# A helical minibinder against a Streptomyces I36 protein

The target was a Streptomyces protein of peptidase inhibitor family I36, and the sequence used may represent a single domain of it.

Target sequence: ALVAAALGLVMLQDAPSAEAAQGYERCPIGHACFFSERDGQGEMCGWYDDEEDWQKGIIVCDWGRDSAPRSAVNNGYQGDPLDDVQYYRGAAYEEPLGCLQSNEARNLSPVAVRSLKWLPDC

Starting binder, 89 residues: GFEELEEEMREFYKYMFNEIVKLNLPPTIEQHEILHNKFKALKKLYKELEKVEDDDDEEEIEKIEKKIKKELKEMEETFEEVEEEIEKR

Predicted starting complex, target first:
Amino acid sequence: ALVAAALGLVMLQDAPSAEAAQGYERCPIGHACFFSERDGQGEMCGWYDDEEDWQKGIIVCDWGRDSAPRSAVNNGYQGDPLDDVQYYRGAAYEEPLGCLQSNEARNLSPVAVRSLKWLPDC
Amino acid sequence: GFEELEEEMREFYKYMFNEIVKLNLPPTIEQHEILHNKFKALKKLYKELEKVEDDDDEEEIEKIEKKIKKELKEMEETFEEVEEEIEKR
């Protein structure tokens, strides 16, 4: 039983790309999401609209206060004319860091992010 | 008061975020636009409340709070309708 279980686990572990996709799949449609770990892992914060300050207002990213995001995905609604997202180090869209195109997912340099804005194009 | 209203708005957003994640099918583009416009309206009213609160105009604050509460109720009803339509599919 233990030998058979061990072999089964090895076979399941040979499909790692599905786990990375499932990490980003947590991001609801229409949102841009940022993760505390690489490859869509860890804690998640998601934004359906522009966010002037991750740490104030009606939508707050609690873990982002102490940790830089390490990955992100833009699951914005592709029919929306504003479907790219620019993210910033400072609040109020100060100090642009990067921009995620529609459907883009990638790992990020560990720099704090404080705001983001939806754009028609990066 | 303002703090209680702010908490109600945050709890509603958390509720919506968690419920969207649970949907078996995505909203249609039309449903997305409706919800997105409601969020934009709510954020605009919140900013208006912040500005008027600094002026300490109790009558104007009460008017804006009533608008916000109405908008939250409409957003909840709209989201419930979207959930129902998705469940039919």
């Amino acid at each position: 039983a233990l030998v058979a279980a061990a072999l089964g686990l090895v076979m399941l572990q040979d499909a790692p790309s599905a786990e990375a996709a499932q990490g980003y799949e947590r991001c609801p449609i229409g949102h841009a999401c940022f993760f505390s770990e690489r490859d869509g892992q860890g804690e998640m914060c998601g934004w359906y609209d522009d966010e002037e300050d991750w740490q104030k207002g009606i939508i707050v990213c609690d873990w982002g206060r102490d940790s830089a995001p390490r990955s992100a995905v833009n699951n914005g609604y592709q029919g929306d004319p504003l479907d790219d997202v620019q993210y910033y180090r400072g609040a109020a869209y100060e100090e642009p860091l990067g921009c995620l195109q529609s459907n883009e997912a990638r790992n990020l340099s560990p720099v704090a992010v404080r705001s983001l804005k939806w754009l028609p194009d990066c | 008061g303002f703090e209680e209203l702010e908490e109600e708005m945050r709890e509603f957003y958390k509720y919506m975020f968690n419920e969207i994640v649970k949907l078996n099918l995505p909203p249609t583009i039309e449903q997305h636009e409706i919800l997105h416009n409601k969020f934009k309206a709510l954020k605009k009213l919140y900013k208006e409340l912040e500005k008027v609160e600094d002026d300490d105009d109790e009558e104007e604050i009460e008017k804006i709070e009533k608008k916000i509460k109405k908008e939250l109720k409409e957003m909840e009803e709209t989201f419930e309708e979207v959930e129902e339509e998705i469940e039919k599919r």

The site consisted largely of loops. On the target, P28 and I29 lay beside the strand residues H31, M44 and G46, with Y77 nearby. An acidic stretch followed Y48, and the nonpolar run from G57 to V60 led toward D62. The binder faced this surface with its first two helices.

All structures and outcomes here are model predictions, untested by experiment. Each round altered the best design so far, called the parent, and substitutions always refer to the binder.

## The start of helix 2

Round 1 introduced I29P, which our calculations indicated favored complex formation. The binder's I29 had rested against target Y77 and hydrogen-bonded to it through the backbone, whereas the proline made no steady contact. Contacts therefore did not explain the gain, although proline often suits the first turn of a helix and may have stabilized it. I29P was carried forward.

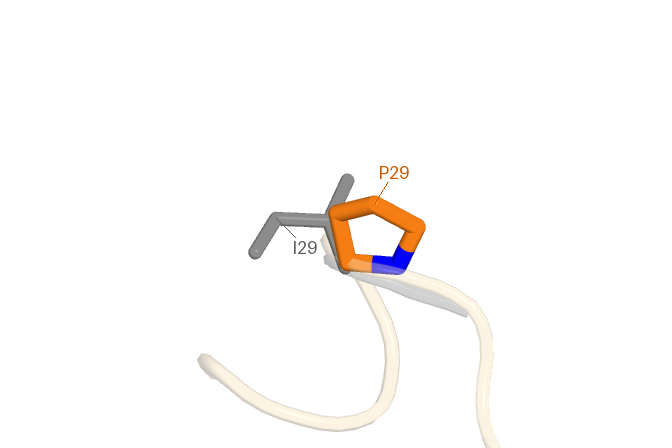
I29P, with no target residue close enough to draw; in these close-ups old side chains are gray, new ones orange and target residues blue. Dashes in these pictures mark polar contacts in a single prediction; a bond that most other predictions lack is treated as absent in the text.

## Along helix 1

The predicted binding verdict for E8N in round 2 was much worse. E8 had no regular partner on the target, yet the variant could not be placed reliably. Asparagine forms helices less readily than glutamate, so the cause may have lain within the binder.

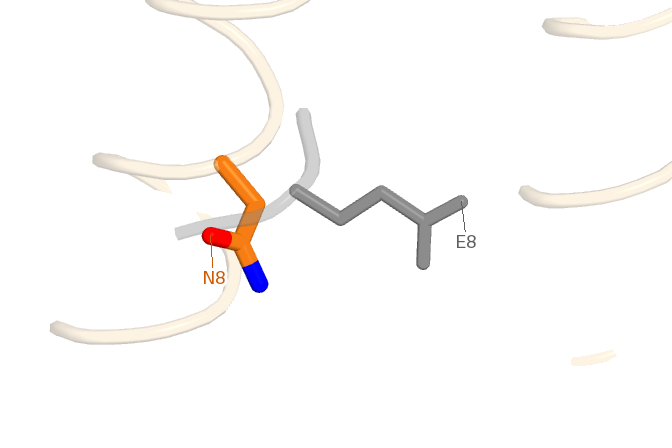
E8N, with no target residue near enough to show.

In round 3, the K14V variant was predicted to recognize the target far more poorly than the parent. K14 had formed a salt bridge with target D62, and with valine no dependable complex emerged. A short, uncharged side chain cannot pair with a carboxylate, which probably accounted for the loss.

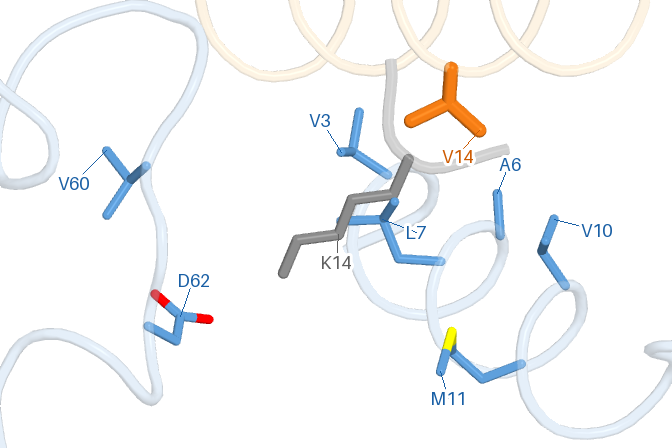
K14V with target V60, D62 and neighboring residues.

Round 4 combined Y15M/K22Y, and the calculations indicated that the pair strongly disfavored complex formation. Neither original residue had touched the target consistently, but the binder's position became uncertain. The contacts offered no explanation, and neither substitution could be singled out.

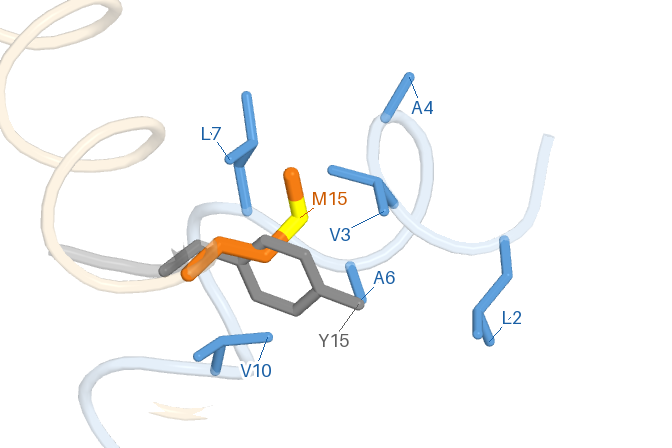
Y15M with target residues including V3, L7 and V10.

## The surface from target Y48 to V60

For L35F in round 5, the computed verdict was a sharp decline in binding. L35, on helix 2, had packed against target Y48, and the variant had no trustworthy binding mode. A rigid aromatic ring may have been too bulky for a space that leucine fitted.

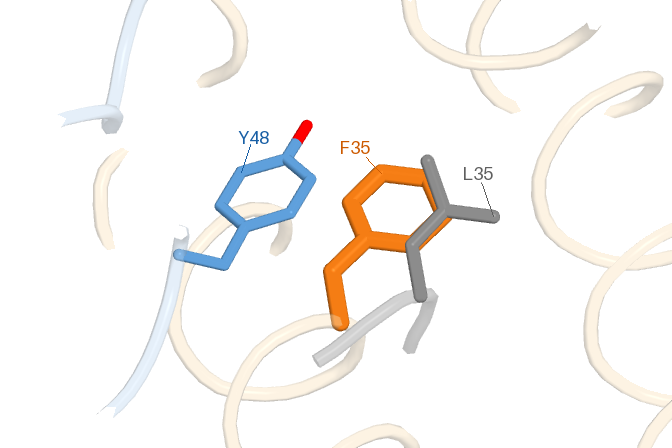
L35F beside target Y48.

With R10Y in round 6, predicted recognition fell far below that of the parent. R10 had hydrogen-bonded to the backbone of target G57 while lying against I58 and V60. Arginine offers both a long aliphatic stem and a hydrogen-bonding tip. Tyrosine probably could not reproduce that arrangement, and the model settled on no clear complex.

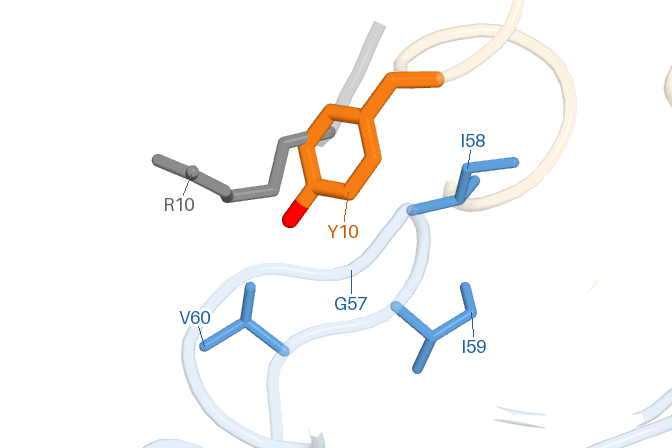
R10Y with target G57, I58, I59 and V60.

Round 7 tested K40G, which was calculated to disfavor complex formation. K40 had leaned on target D49, and the glycine variant docked only uncertainly. Glycine removed a positive charge beside an acidic loop and could also have loosened helix 2.

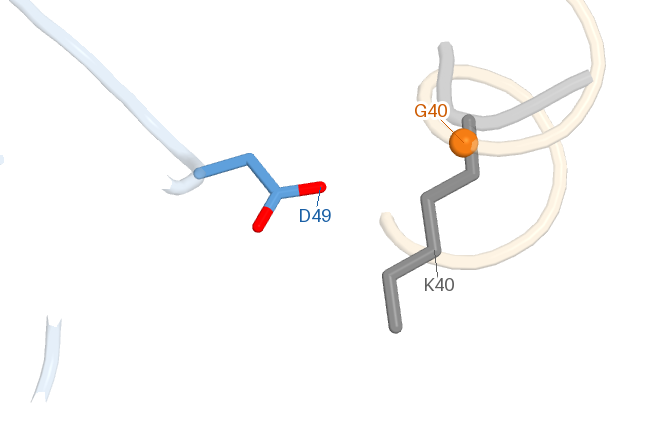
K40G beside target D49.

The modelled verdict for F12E/F39Y in round 8 was much poorer binding, with no reliable placement. F12 had made no lasting target contact, while F39 had packed against target Y48. An added hydroxyl might have disturbed that packing, or glutamate might have unsettled the binder's fold, but the two effects could not be separated.

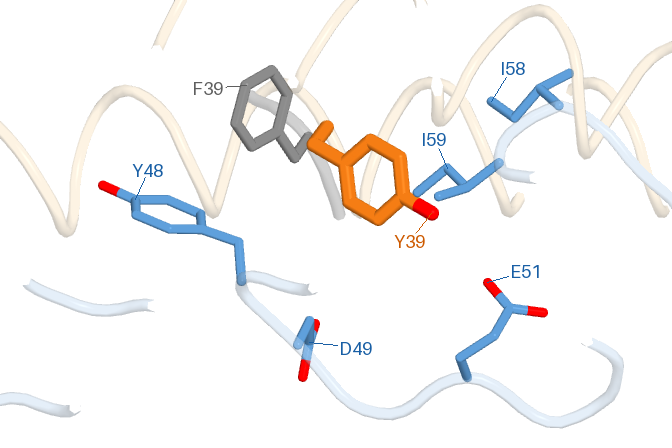
F39Y with target Y48, D49, E51, I58 and I59.

In the R10T/F12I variant of round 9, computed recognition was far weaker than in the parent, and the complex was poorly defined. Threonine was probably too short to reach target G57, I58 and V60 as R10 had. This agreed with round 6, although F12I, at a position with no steady contact, may have contributed.

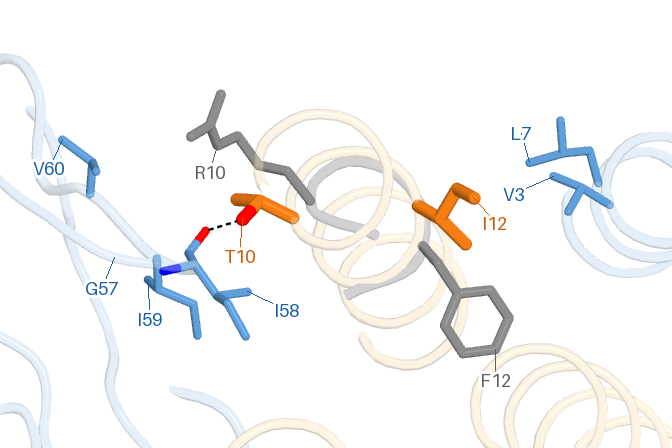
R10T/F12I with target V3, L7 and G57 through V60.

Round 10 made the substitution K47R, which the calculations indicated strongly disfavored association. K47 had formed a salt bridge with target E52, and no convincing complex was found with arginine. Because the charge was retained, side-chain shape may have mattered, though the contacts did not account for so large an effect.

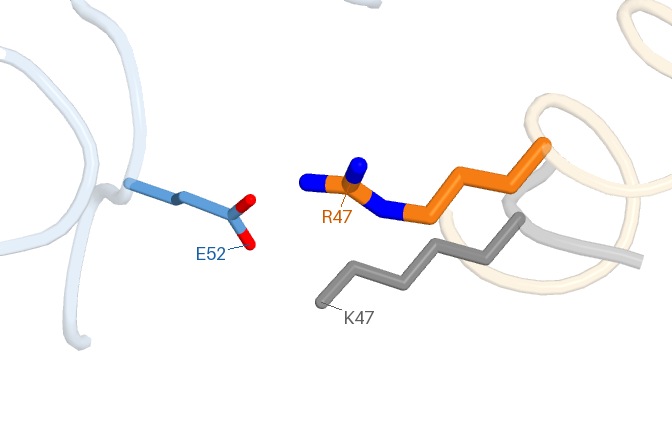
K47R beside target E52.

For E19R/Y46A in round 11, the predicted verdict was substantially worse binding, with the binder's placement in doubt. E19 had no steady partner, but Y46 had covered target G57 and I58. Alanine would leave that nonpolar surface exposed, a plausible cause that this paired change did not isolate.

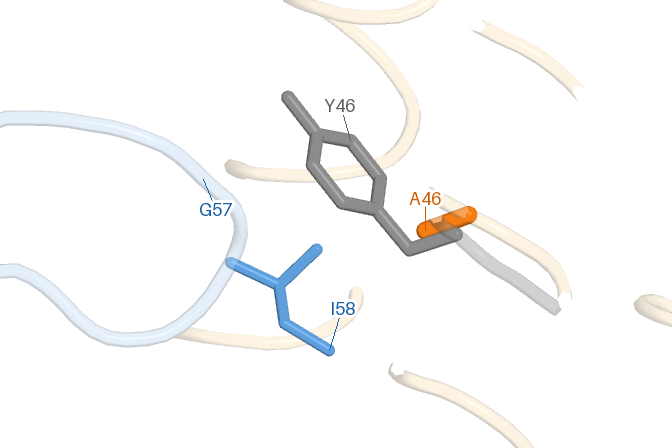
Y46A with target G57 and I58.

## The margin of the interface on helix 1

In round 12, F12P gave poorer predicted recognition than the parent and an unresolved binding mode. F12 had no persistent target contact to lose. Proline in the middle of a helix interrupts backbone hydrogen bonding, so it may have distorted the segment carrying the binder's R10, Y13 and K14.

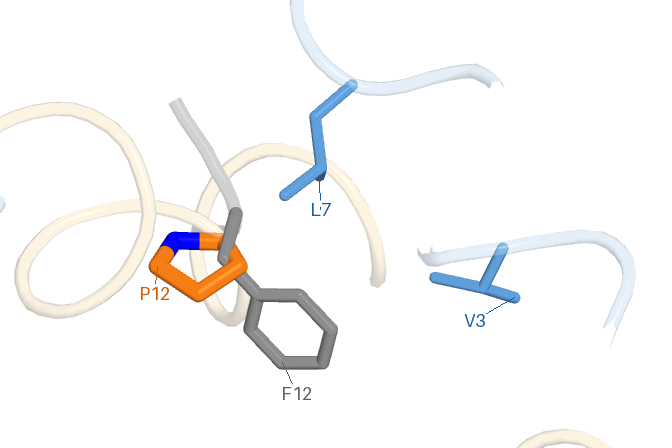
F12P with target V3 and L7.

Round 13 introduced E19K, and our calculations indicated that it strongly favored complex formation. Neither glutamate nor lysine engaged the target steadily, and binder K40 lost its contact with target D49, so direct contacts did not explain the gain. Reversing the charge may have made the acidic binder more compatible with an acidic target. If so, the loss in round 11 more likely arose from Y46A than from the similar charge reversal E19R. E19K joined the parent.

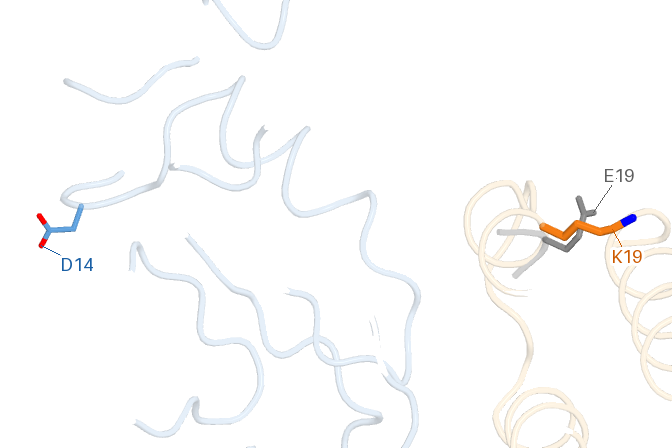
E19K with target D14.

## Helix 2 and its neighbors around target Y48

The computed verdict for F39K in round 14 was a steep fall in binding. The packing of F39 against target Y48 gave way to an ill-defined complex. Despite the acidic residues nearby, this position appeared to need a nonpolar ring more than a positive charge.

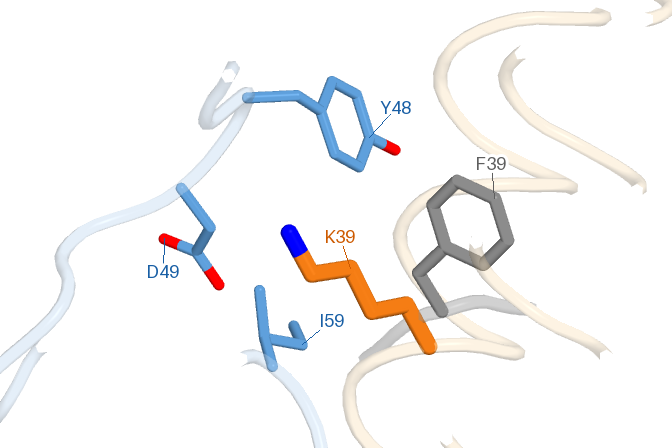
F39K with target Y48, D49 and I59.

In the H32M/H36V variant of round 15, predicted recognition was greatly improved over the parent. H32 had touched target I29, Y48 and Y77 and hydrogen-bonded to Y48, whereas M32 settled against target I29 and H31. H36 had touched target Y48 and D49 and hydrogen-bonded to D49, whereas V36 packed against Y48 alone. Binder K40 also came to rest on Y48.

Elsewhere, binder Y13 and K43 lost their hydrogen bonds to the backbone of target G46 and D50, respectively, and K43 left target I59. Nonpolar packing thus seemed to outweigh the lost hydrogen bonds, perhaps because polar groups are costly to remove from water. Neither substitution could be credited alone, and both were kept.

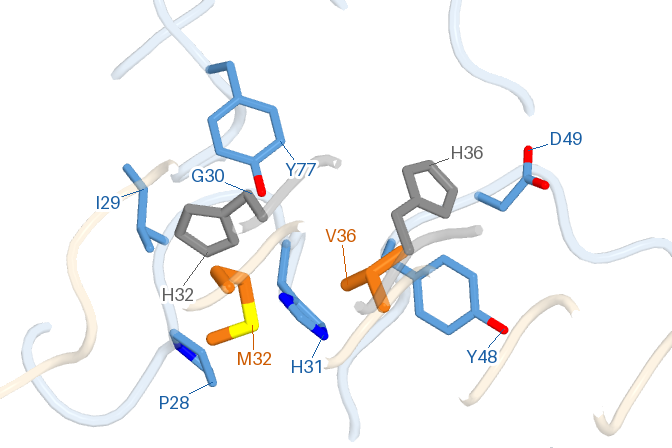
H32M/H36V with target P28 through H31, Y48, D49 and Y77.

Round 16 paired Y13M/K43D, which the calculations indicated was roughly neutral toward complex formation. Y13 had packed against target I59, and methionine reached both I58 and I59. K43 had only grazed target D50, E51 and I58, and aspartate just brushed I58. Both positions appeared tolerant, although opposing effects could have cancelled. The parent was retained.

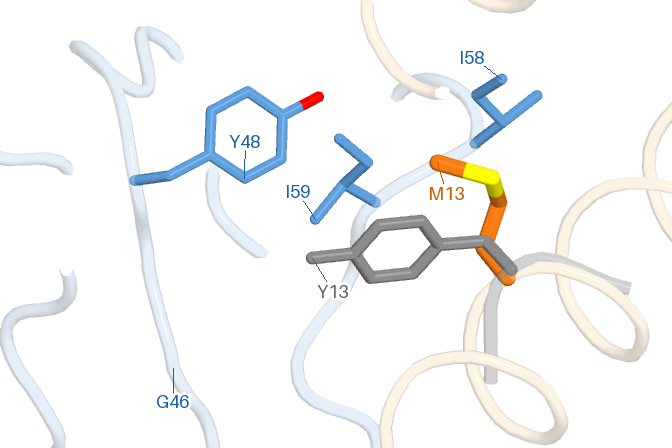
Y13M with target G46, Y48, I58 and I59.

## The connecting loop and the two helical faces

For P26Q in round 17, the predicted binding verdict was much worse. P26, in the loop between the helices, had no steady contact, and glutamine only skimmed target A21. Binder E6 and N24 gained contacts with target G57 and A20, respectively, and Y13 recovered its hydrogen bond to target G46. However, binder P29 parted from target Y77, which it had touched in this parent, and M32 parted from target H31. The proline may have held the loop in a shape that seated the start of helix 2.

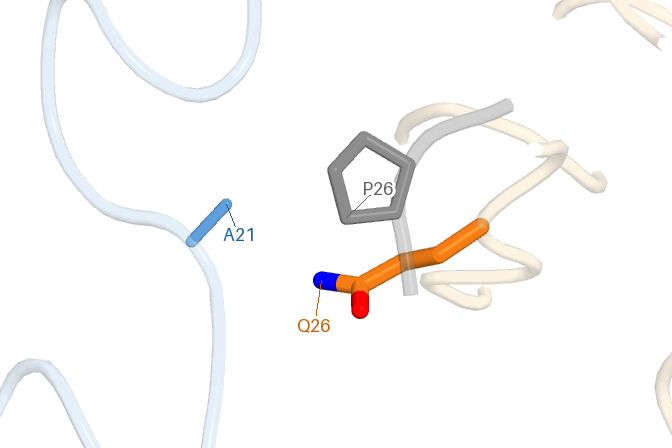
P26Q beside target A21.

In round 18, the Y13M/F39K variant was predicted to recognize the target far less well than the parent. The binder shifted, M13 failed to maintain the contact that Y13 had made with target I59, and K39 barely reached target Y48, where F39 had packed. Binder V21, M32 and K40 also withdrew from target M44, H31 and Y48, respectively. F39K was the likelier cause, since it had been damaging alone in round 14 and Y13M had been tolerated in round 16.

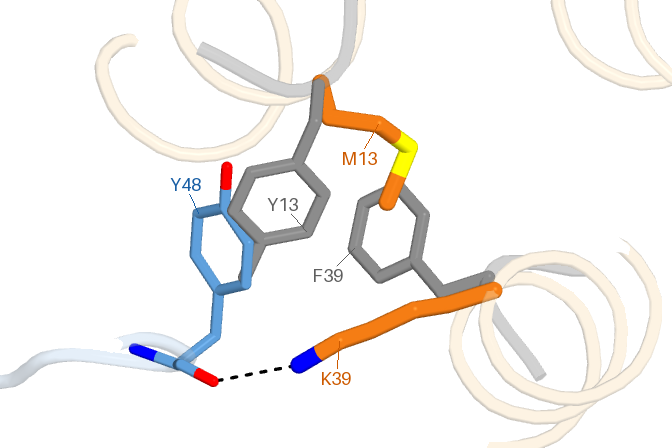
Y13M/F39K with target Y48.

## What the target wants from a binder

The best design was that of round 15, carrying E19K/I29P/H32M/H36V. It had a confidently modelled interface and was predicted to bind far better than the starting design.

Final binder: GFEELEEEMREFYKYMFNKIVKLNLPPTPEQMEILVNKFKALKKLYKELEKVEDDDDEEEIEKIEKKIKKELKEMEETFEEVEEEIEKR

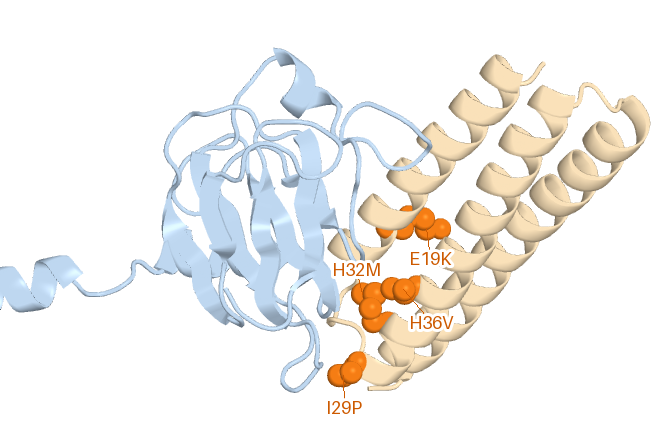
The whole final complex, with the target pale blue, the binder pale orange and side chains that differ from the start as orange spheres.

The predictions favored a mostly nonpolar interface. Target Y48 was best served by phenylalanine at binder position 39, with V36 and K40 alongside and leucine rather than phenylalanine at 35. Binder M32, favored together with V36 over a pair of histidines, met target I29 and H31. Binder M9, Y13, L42 and Y46 covered target G57 to I59. Binder F17, I20 and V21 gathered around target P28, with F17 also reaching H31, M44 and G46, although these three binder positions were never varied.

Among charged residues, the calculations favored R10 for the backbone of target G57, K14 for target D62, and lysine at binder positions 19 and 47. They also favored prolines at binder positions 26 and 29, around the start of helix 2. They argued against lysine at 39, shortening the side chains at 10 and 14, and placing residues with poor helix propensity within the helices, even at positions that made no steady contact with the target.